Student: The target's only tryptophan lies in a helix at the site we are studying. What protein is this, and what is meant to bind it?

Tutor: It is a cyclic nucleotide-binding domain-containing protein from Sinorhizobium, paired with an 87-residue minibinder. All structures and outcomes here are computed, so any change in binding is a prediction rather than a measurement.

Student: Then these are our sequences.

Target: MVALDMIAIMSDQILVYLQTKAVAKKSLEKNEHPFHRDDPVHALFLVTEGCVNLLRYQEDGSPAVLQRSGGRSILAEASVFSDHYHCDAVAATQTSILVVPVGVVRALLNNEPAFAAAWARHLSFELQSARKRAEIVSRAR

Starting binder: DDDDDDDERVERLYEEILEDIDEAERDLEAGKPSRELWNRLLRRLRELGSSDPLSPETRVLRAVLEVYGRLQYGPAAAEEVARIFDR

Predicted complex (target, then binder):
């Protein structure tokens, strides 16, 4: 009961809270990459305006769009405990992002159970959405 | 081979995974970890990623389980999840 209400409220509260932990604000031009696949994970990112595509390049070099992330989105949340990013990220339009150090997010996940539950619920929502988006966007293949 | 049969199986598995995650959220709220649920979720992750461990849904499920494993059982559980598809 309480956790369901907290999870619904805390999706917005997660974004607001992570904004308070941002150490930088960056503008990205179209086609600029905030990160590449296999870069060491140093940060997560909040998209405040614009849009970032997450891409996987197939063996033949063709891109598959995994996710389109607009304003009020978190980038790289699935890589929080990874050593390296799993995909490329590219700005689809002029985009503004906030940079949140990954160590800060990891500490919150380790030490704040309510934050970790809200984070997991956010990822569960993205799990439902990721399946639908992958089927629709993969038509470029 | 038969991609259509795999897709239907994946959809059913996906629904079961979402139900198990709801249960894990309730266990987290109660402070009562369930080893059986954890082991079941690990089996579901292995099955979901068996055809494509890099699929969007498999990567997100792995991230979900890394968080729950770390929260319920500590860092070693999250590392176990991270290694599921390693050789």

Each trial alters the baseline, the best binder so far. What does Val67Ile do in the binder's third helix?

Tutor: Predicted affinity increases, and this becomes the baseline. The starting design has no reliable placement on the target, whereas Ile67 settles against the target's Phe81, Leu109, Ala116, Trp119 and Ala120. Its extra carbon plausibly helps fill this nonpolar patch.

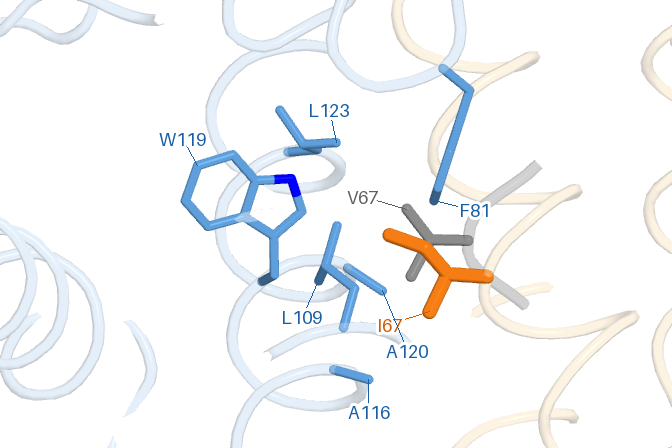
Val67Ile beside target Phe81, Leu109, Ala116, Trp119, Ala120 and Leu123, with the old side chain gray, the new one orange and target residues blue. Dashes in these pictures mark polar contacts in a single prediction; the text goes by what most predictions agree on, which may be fewer bonds.

Student: What about Arg70Glu, in the same helix?

Tutor: It comes out behind in the prediction. Arg70 lies against the target's Asn110 and hydrogen-bonds to it; with glutamate, the binder's position becomes uncertain. A shorter, oppositely charged side chain probably cannot preserve that contact.

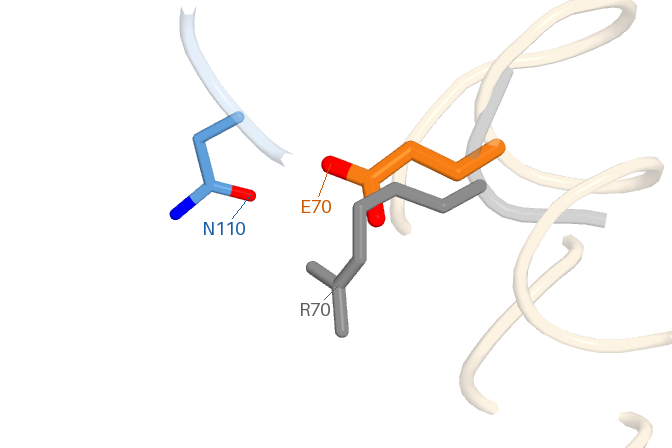
Arg70Glu near target Asn110.

Student: And Val60Met?

Tutor: Predicted affinity is about the same, so valine stays. Val60 rests on the target's Leu123, while methionine reaches Glu126 and Leu127 instead. It seems to trade one contact for others without a net gain.

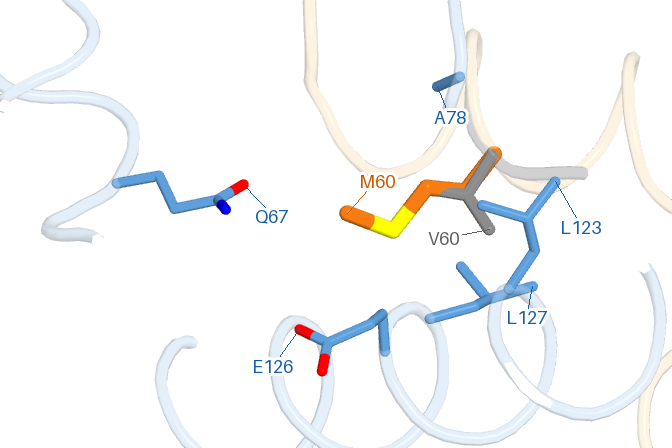
Val60Met among target Gln67, Ala78, Leu123, Glu126 and Leu127.

Student: What happens with Asp7Tyr and Glu11Gly together, in the first helix?

Tutor: Predicted affinity decreases, and the pair is dropped. Asp7 has no lasting target contact, and Glu11 only grazes the target's Arg131. The variant has no dependable pose. Glycine removes a negative charge near that arginine and can destabilize a helix, but this trial cannot separate the replacements.

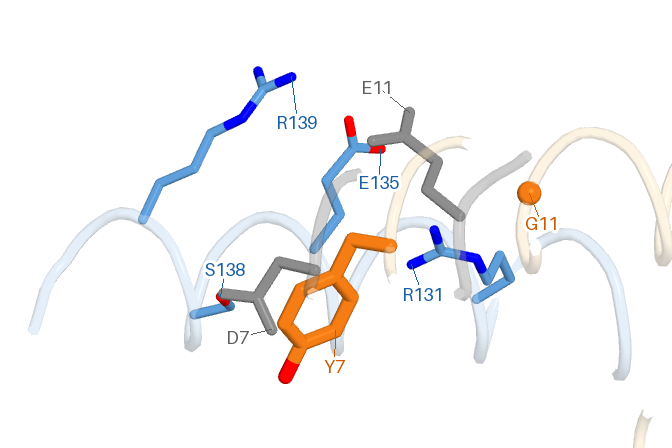
Asp7Tyr and Glu11Gly with target Arg131, Glu135, Ser138 and Arg139.

Student: And Asp7Tyr alone?

Tutor: It comes out level in the prediction and is not kept. Where aspartate holds no contact, tyrosine merely brushes the target's Ser138. That points to Glu11Gly as the likely cause of the pair's setback.

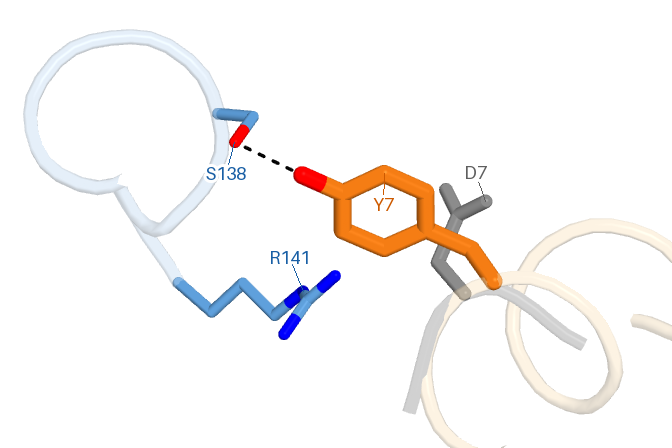
Asp7Tyr near target Ser138 and Arg141, with the old binder laid onto the new pose.

Student: What does Leu71Phe do in the third helix?

Tutor: Predicted affinity decreases sharply. Leu71 fits against the target's Pro113, Ala116 and Ala117, and with phenylalanine the binder loses its defined placement. Those small residues leave the target's helix backbone close by, so a rigid ring may be too bulky.

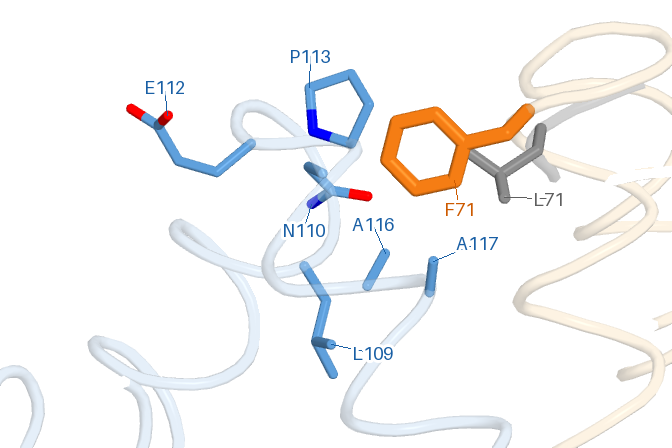
Leu71Phe beside target Leu109, Asn110, Glu112, Pro113, Ala116 and Ala117.

Student: How does Arg62Lys fare?

Tutor: The prediction hardly moves, and arginine remains. Arg62 skims the target's Phe81 and Ser82, while lysine keeps no consistent contact. Such a light touch apparently contributes little in this baseline.

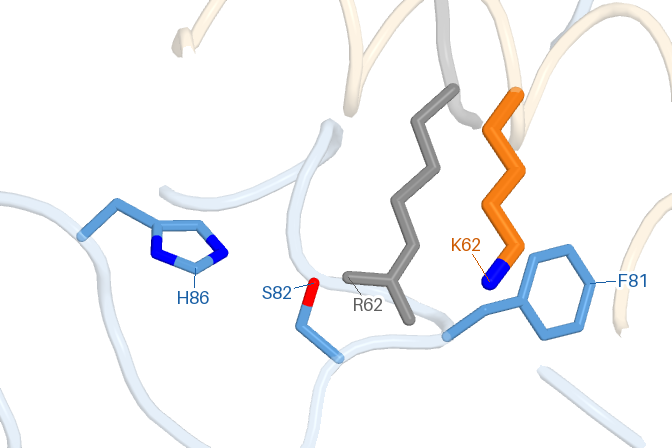
Arg62Lys near target Phe81, Ser82 and His86.

Student: What about Val10Leu in the first helix with Tyr68Ser in the third?

Tutor: They come out far behind in the prediction. Val10 has no stable target contact, but Tyr68 covers the target's Ala120, and the variant cannot be placed reliably. Losing the ring's broad surface is a plausible cause, though neither replacement is tested alone.

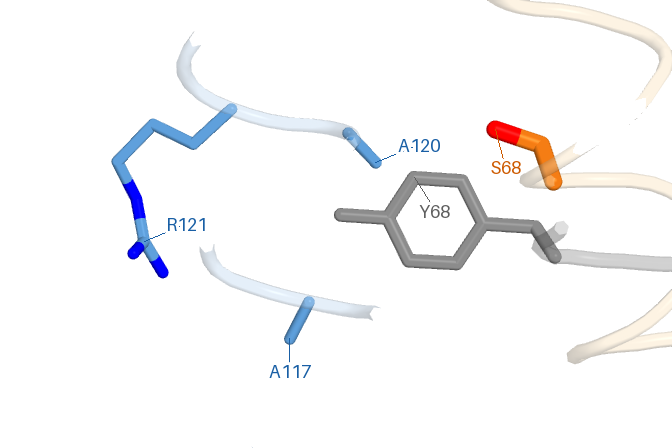
Tyr68Ser beside target Ala117, Ala120 and Arg121.

Student: And Leu61Arg, in the third helix?

Tutor: There is a large decrease in predicted affinity. Leu61 leans on the target's Leu127; with arginine, no convincing pose emerges. Putting a charge against a nonpolar side chain is probably costly, because it gives up water without gaining a partner.

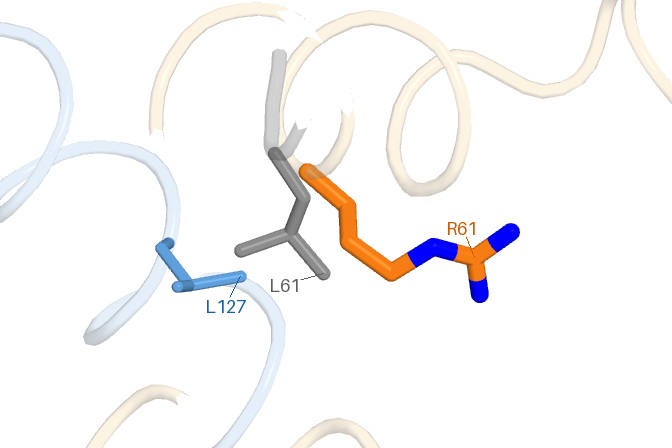
Leu61Arg beside target Leu127.

Student: What does Pro56Val do, near the start of that helix?

Tutor: Predicted affinity is essentially unchanged, so proline stays. It makes glancing contact with the target's Leu66, and valine does the same with the target's Arg56. Neither small side chain engages these strand residues much.

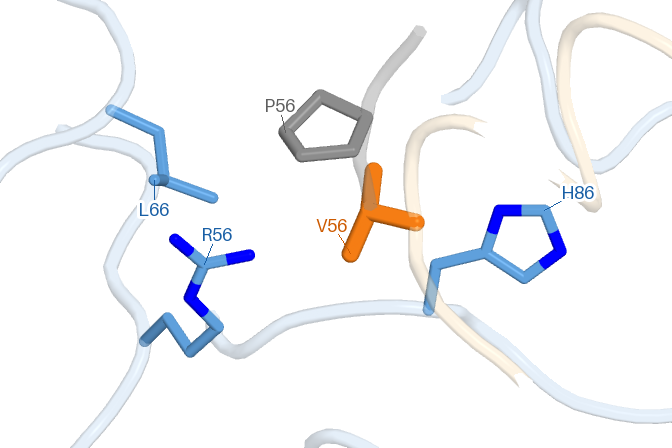
Pro56Val near target Arg56, Leu66 and His86.

Student: How about Glu29Gln in the first helix with Glu66Asp in the third?

Tutor: The pair comes out behind in the prediction. The binder's Glu29 forms a salt bridge with the target's Arg121, and its Glu66 lies along the target's Phe81. Afterwards the pose is uncertain. Glutamine removes the charge and aspartate shortens the reach, so either could be responsible.

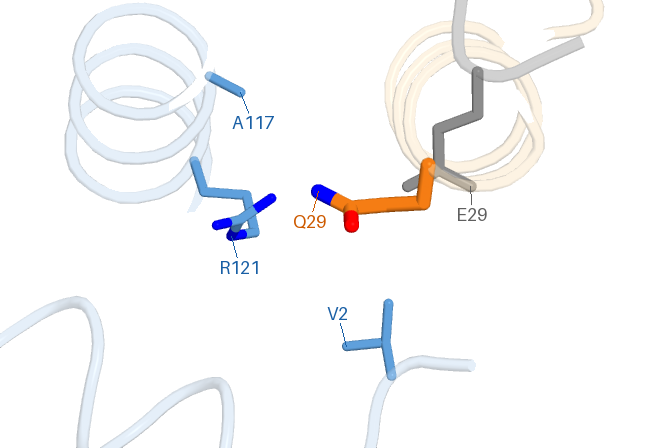
Glu29Gln near target Val2, Ala117 and Arg121.

Student: And Glu8Asp, in the first helix?

Tutor: Predicted affinity holds about steady, and the baseline stands. Neither side chain has a persistent target contact, and the charge is the same.

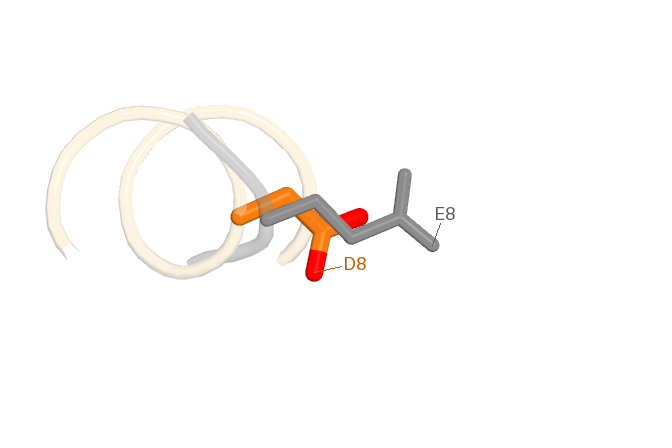
Glu8Asp with the old binder laid onto the new pose and no target residue close enough to draw.

Student: What about Asp4Glu with Asp7Arg?

Tutor: They come out even in the prediction and are set aside. Neither position engages the target steadily before or after, which may be why even a charge reversal passes unnoticed.

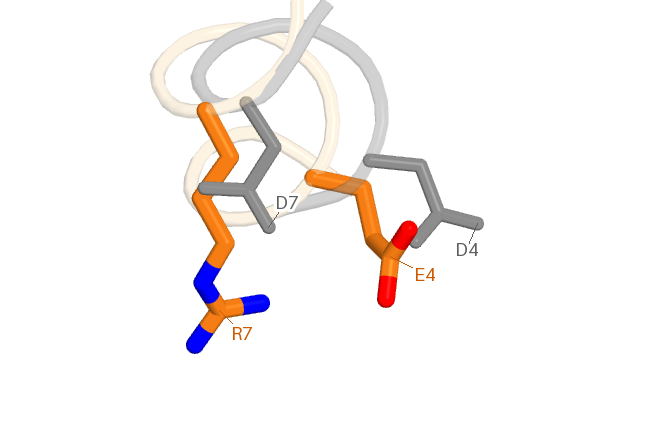
Asp4Glu and Asp7Arg with the old binder laid onto the new pose and no target residue close enough to draw.

Student: What happens with Leu54Asp, in the loop before the third helix, and Arg59Gln, within that helix?

Tutor: Predicted affinity increases, and both join the baseline. The binder's Leu54 grazes the target's Arg56; aspartate lightly touches both that residue and the target's Arg37. The binder's Arg59 rests on the target's His86 but holds its positive charge near Arg56. Glutamine removes that repulsion and keeps the His86 contact, adding a hydrogen bond.

The binder's Pro56 also settles onto the target's Arg56, and its Val60 onto the target's Leu127. Both replacements plausibly suit this positive patch, so the credit cannot be divided.

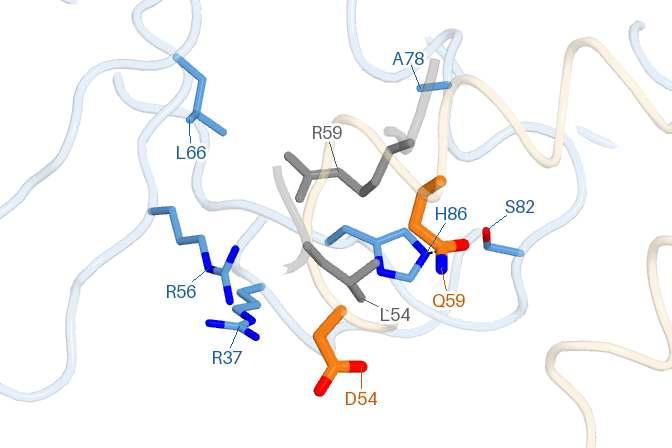
Leu54Asp and Arg59Gln among target Arg37, Arg56, Leu66, Ala78, Ser82 and His86.

Student: And Pro56His together with Leu61Phe?

Tutor: This pair comes out ahead in the prediction and is carried forward. Proline lies against the target's Arg56 and Leu66; histidine keeps the Leu66 contact and hydrogen-bonds to the target's Gln67. Phe61 touches the target's Leu127 more lightly than leucine does.

Meanwhile, the binder's Tyr14 meets Leu127 and hydrogen-bonds to its backbone, and the binder's Glu25 bonds to the target's Ser124. Histidine offers polar bonding that proline and valine lack, but the gain could come from either replacement or from these wider adjustments.

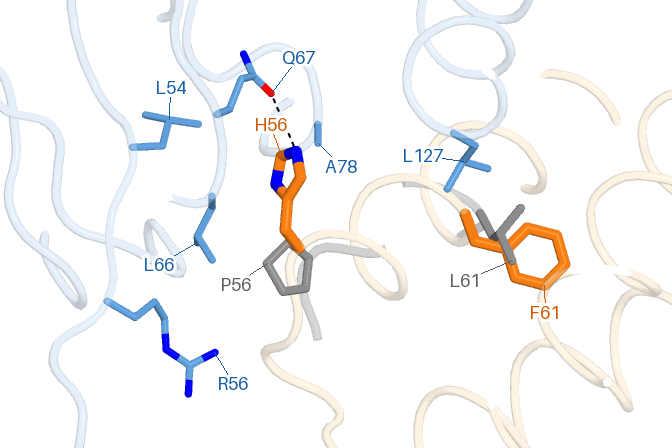
Pro56His and Leu61Phe among target Leu54, Arg56, Leu66, Gln67, Ala78 and Leu127.

Student: What does going back with Ile67Val do?

Tutor: Predicted affinity barely changes, and isoleucine is retained. Valine keeps the target's Ala116 and Ala120 but loses Phe81 and Trp119. The extra carbon therefore seems to matter in the starting design but less here, perhaps because other contacts now hold the binder in place.

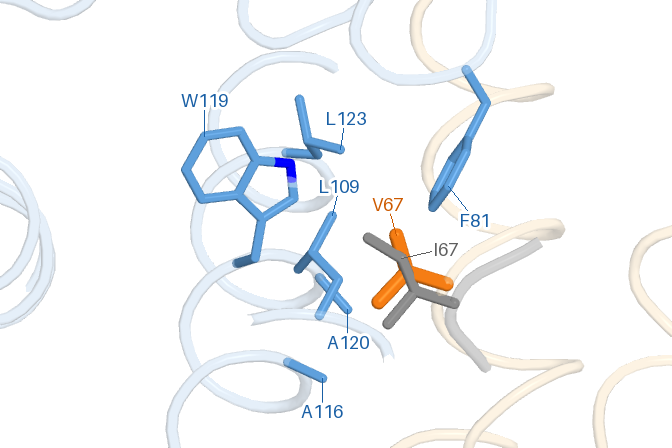
Ile67Val beside target Phe81, Leu109, Ala116, Trp119, Ala120 and Leu123.

Student: How do Glu57Gln and Arg70Phe fare, both in the third helix?

Tutor: They fall far behind in the prediction. Glu57 sits against the target's Leu127, whereas glutamine only skims Leu127 and Ala130. Phenylalanine still touches the target's Asn110 but cannot make arginine's hydrogen bond. The binder's Tyr14 also loses its bond to the Leu127 backbone. The result fits the idea from Arg70Glu that arginine's bond matters, although Glu57Gln may contribute too.

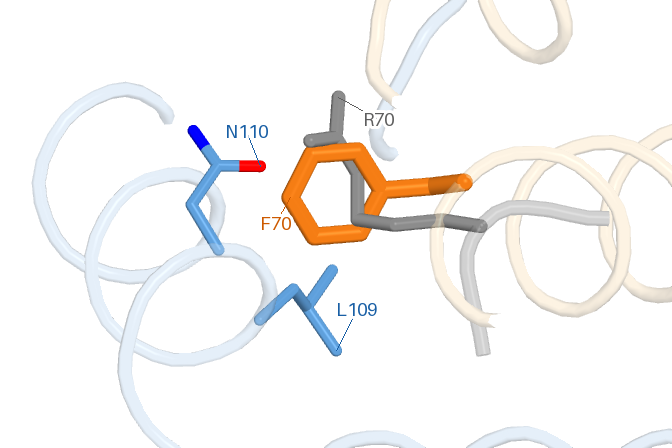
Arg70Phe near target Leu109 and Asn110.

Student: What about Val60Leu?

Tutor: Predicted affinity increases, making this the baseline. Valine by now contacts the target's Ala78, Leu123 and Leu127; leucine keeps them and adds Glu126. The binder's Arg62 gains a hydrogen bond to the backbone of the target's Phe81, although the bonds from binder Tyr14 to target Leu127 and from binder Glu25 to target Ser124 are absent.

Leucine seems to extend the contact without giving up Leu123, as methionine does, though methionine is judged against an earlier baseline.

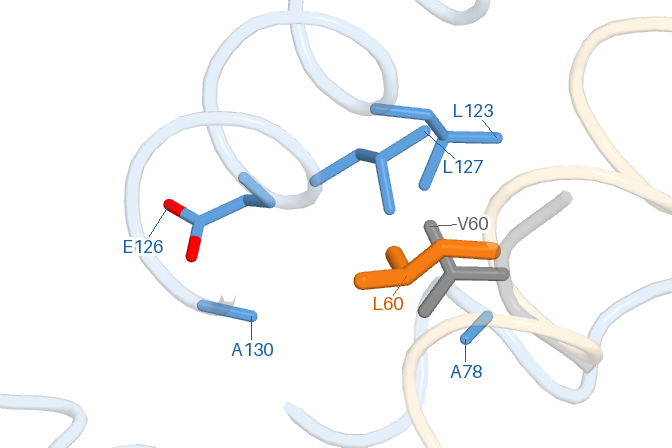
Val60Leu among target Ala78, Leu123, Glu126, Leu127 and Ala130.

Student: And Gln59Glu?

Tutor: It comes out about level in the prediction, so glutamine stays. Gln59 hydrogen-bonds to the target's Ser82 and rests on His86. Glutamate bonds to the target's Ser79, Ser82 and His86 and touches Ala78, but the binder's His56 loses its hold on His86. The gains and losses may cancel.

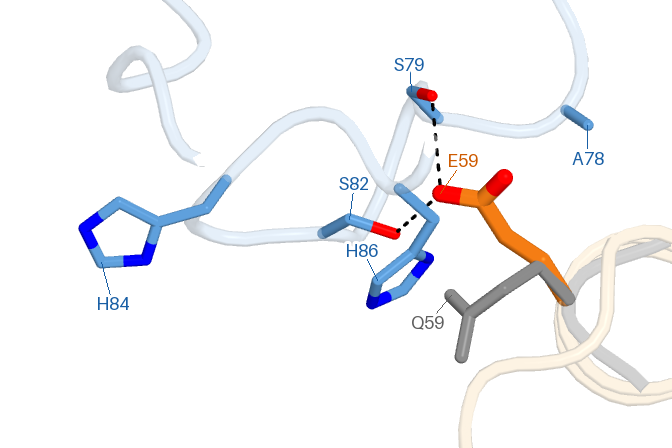
Gln59Glu among target Ala78, Ser79, Ser82, His84 and His86.

Student: Which design is best overall?

Tutor: The one carrying Leu54Asp, Pro56His, Arg59Gln, Val60Leu, Leu61Phe and Val67Ile. It comes out far ahead of the start in the prediction, with a confidently modelled interface.

Final binder: DDDDDDDERVERLYEEILEDIDEAERDLEAGKPSRELWNRLLRRLRELGSSDPDSHETQLFRAVLEIYGRLQYGPAAAEEVARIFDR

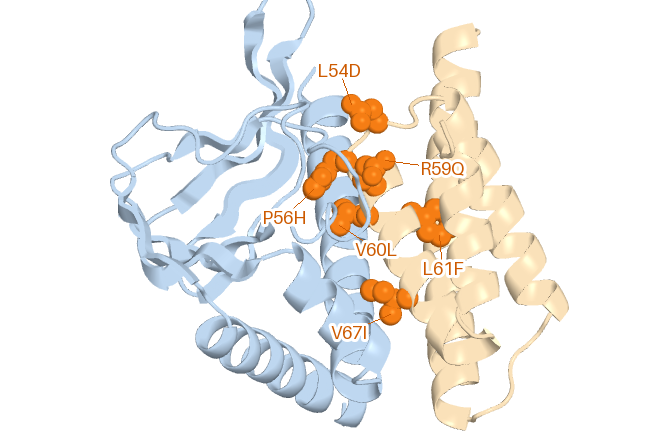
The whole final complex, with the target pale blue, the binder pale orange and side chains that differ from the start as orange spheres.

Student: So what does this target want from a binder?

Tutor: The predictions favor a helix that lays well-fitted nonpolar side chains along the target's helical surface. Binder Leu60 meets the target's Ala78, Leu123 and Leu127. Ile67, or valine once the interface is established, faces the patch around the target's Trp119. Binder Tyr68 covers target Ala120, and binder Leu71 fits against target Pro113, Ala116 and Ala117.

Around that core, they favor polar partners. Binder Arg70 bonds to target Asn110, His56 to the target's Gln67 and His86, and Gln59 to the target's Ser82, with glutamate faring similarly there. Acidic residues face the target's arginines: in the final model, binder Asp52 pairs with Arg56, Asp54 with Arg37, Glu11 with Arg131 and Glu25 with Arg121, though not every pairing is tested.

They disfavor arginine at binder position 61, a bulky ring at 71 and glutamate at 70. With less certainty, since the replacements come in pairs, they also argue against shrinking binder Tyr68, stripping the charge from binder Glu11, Glu29 or Glu57, and placing a positive charge beside the target's Arg56.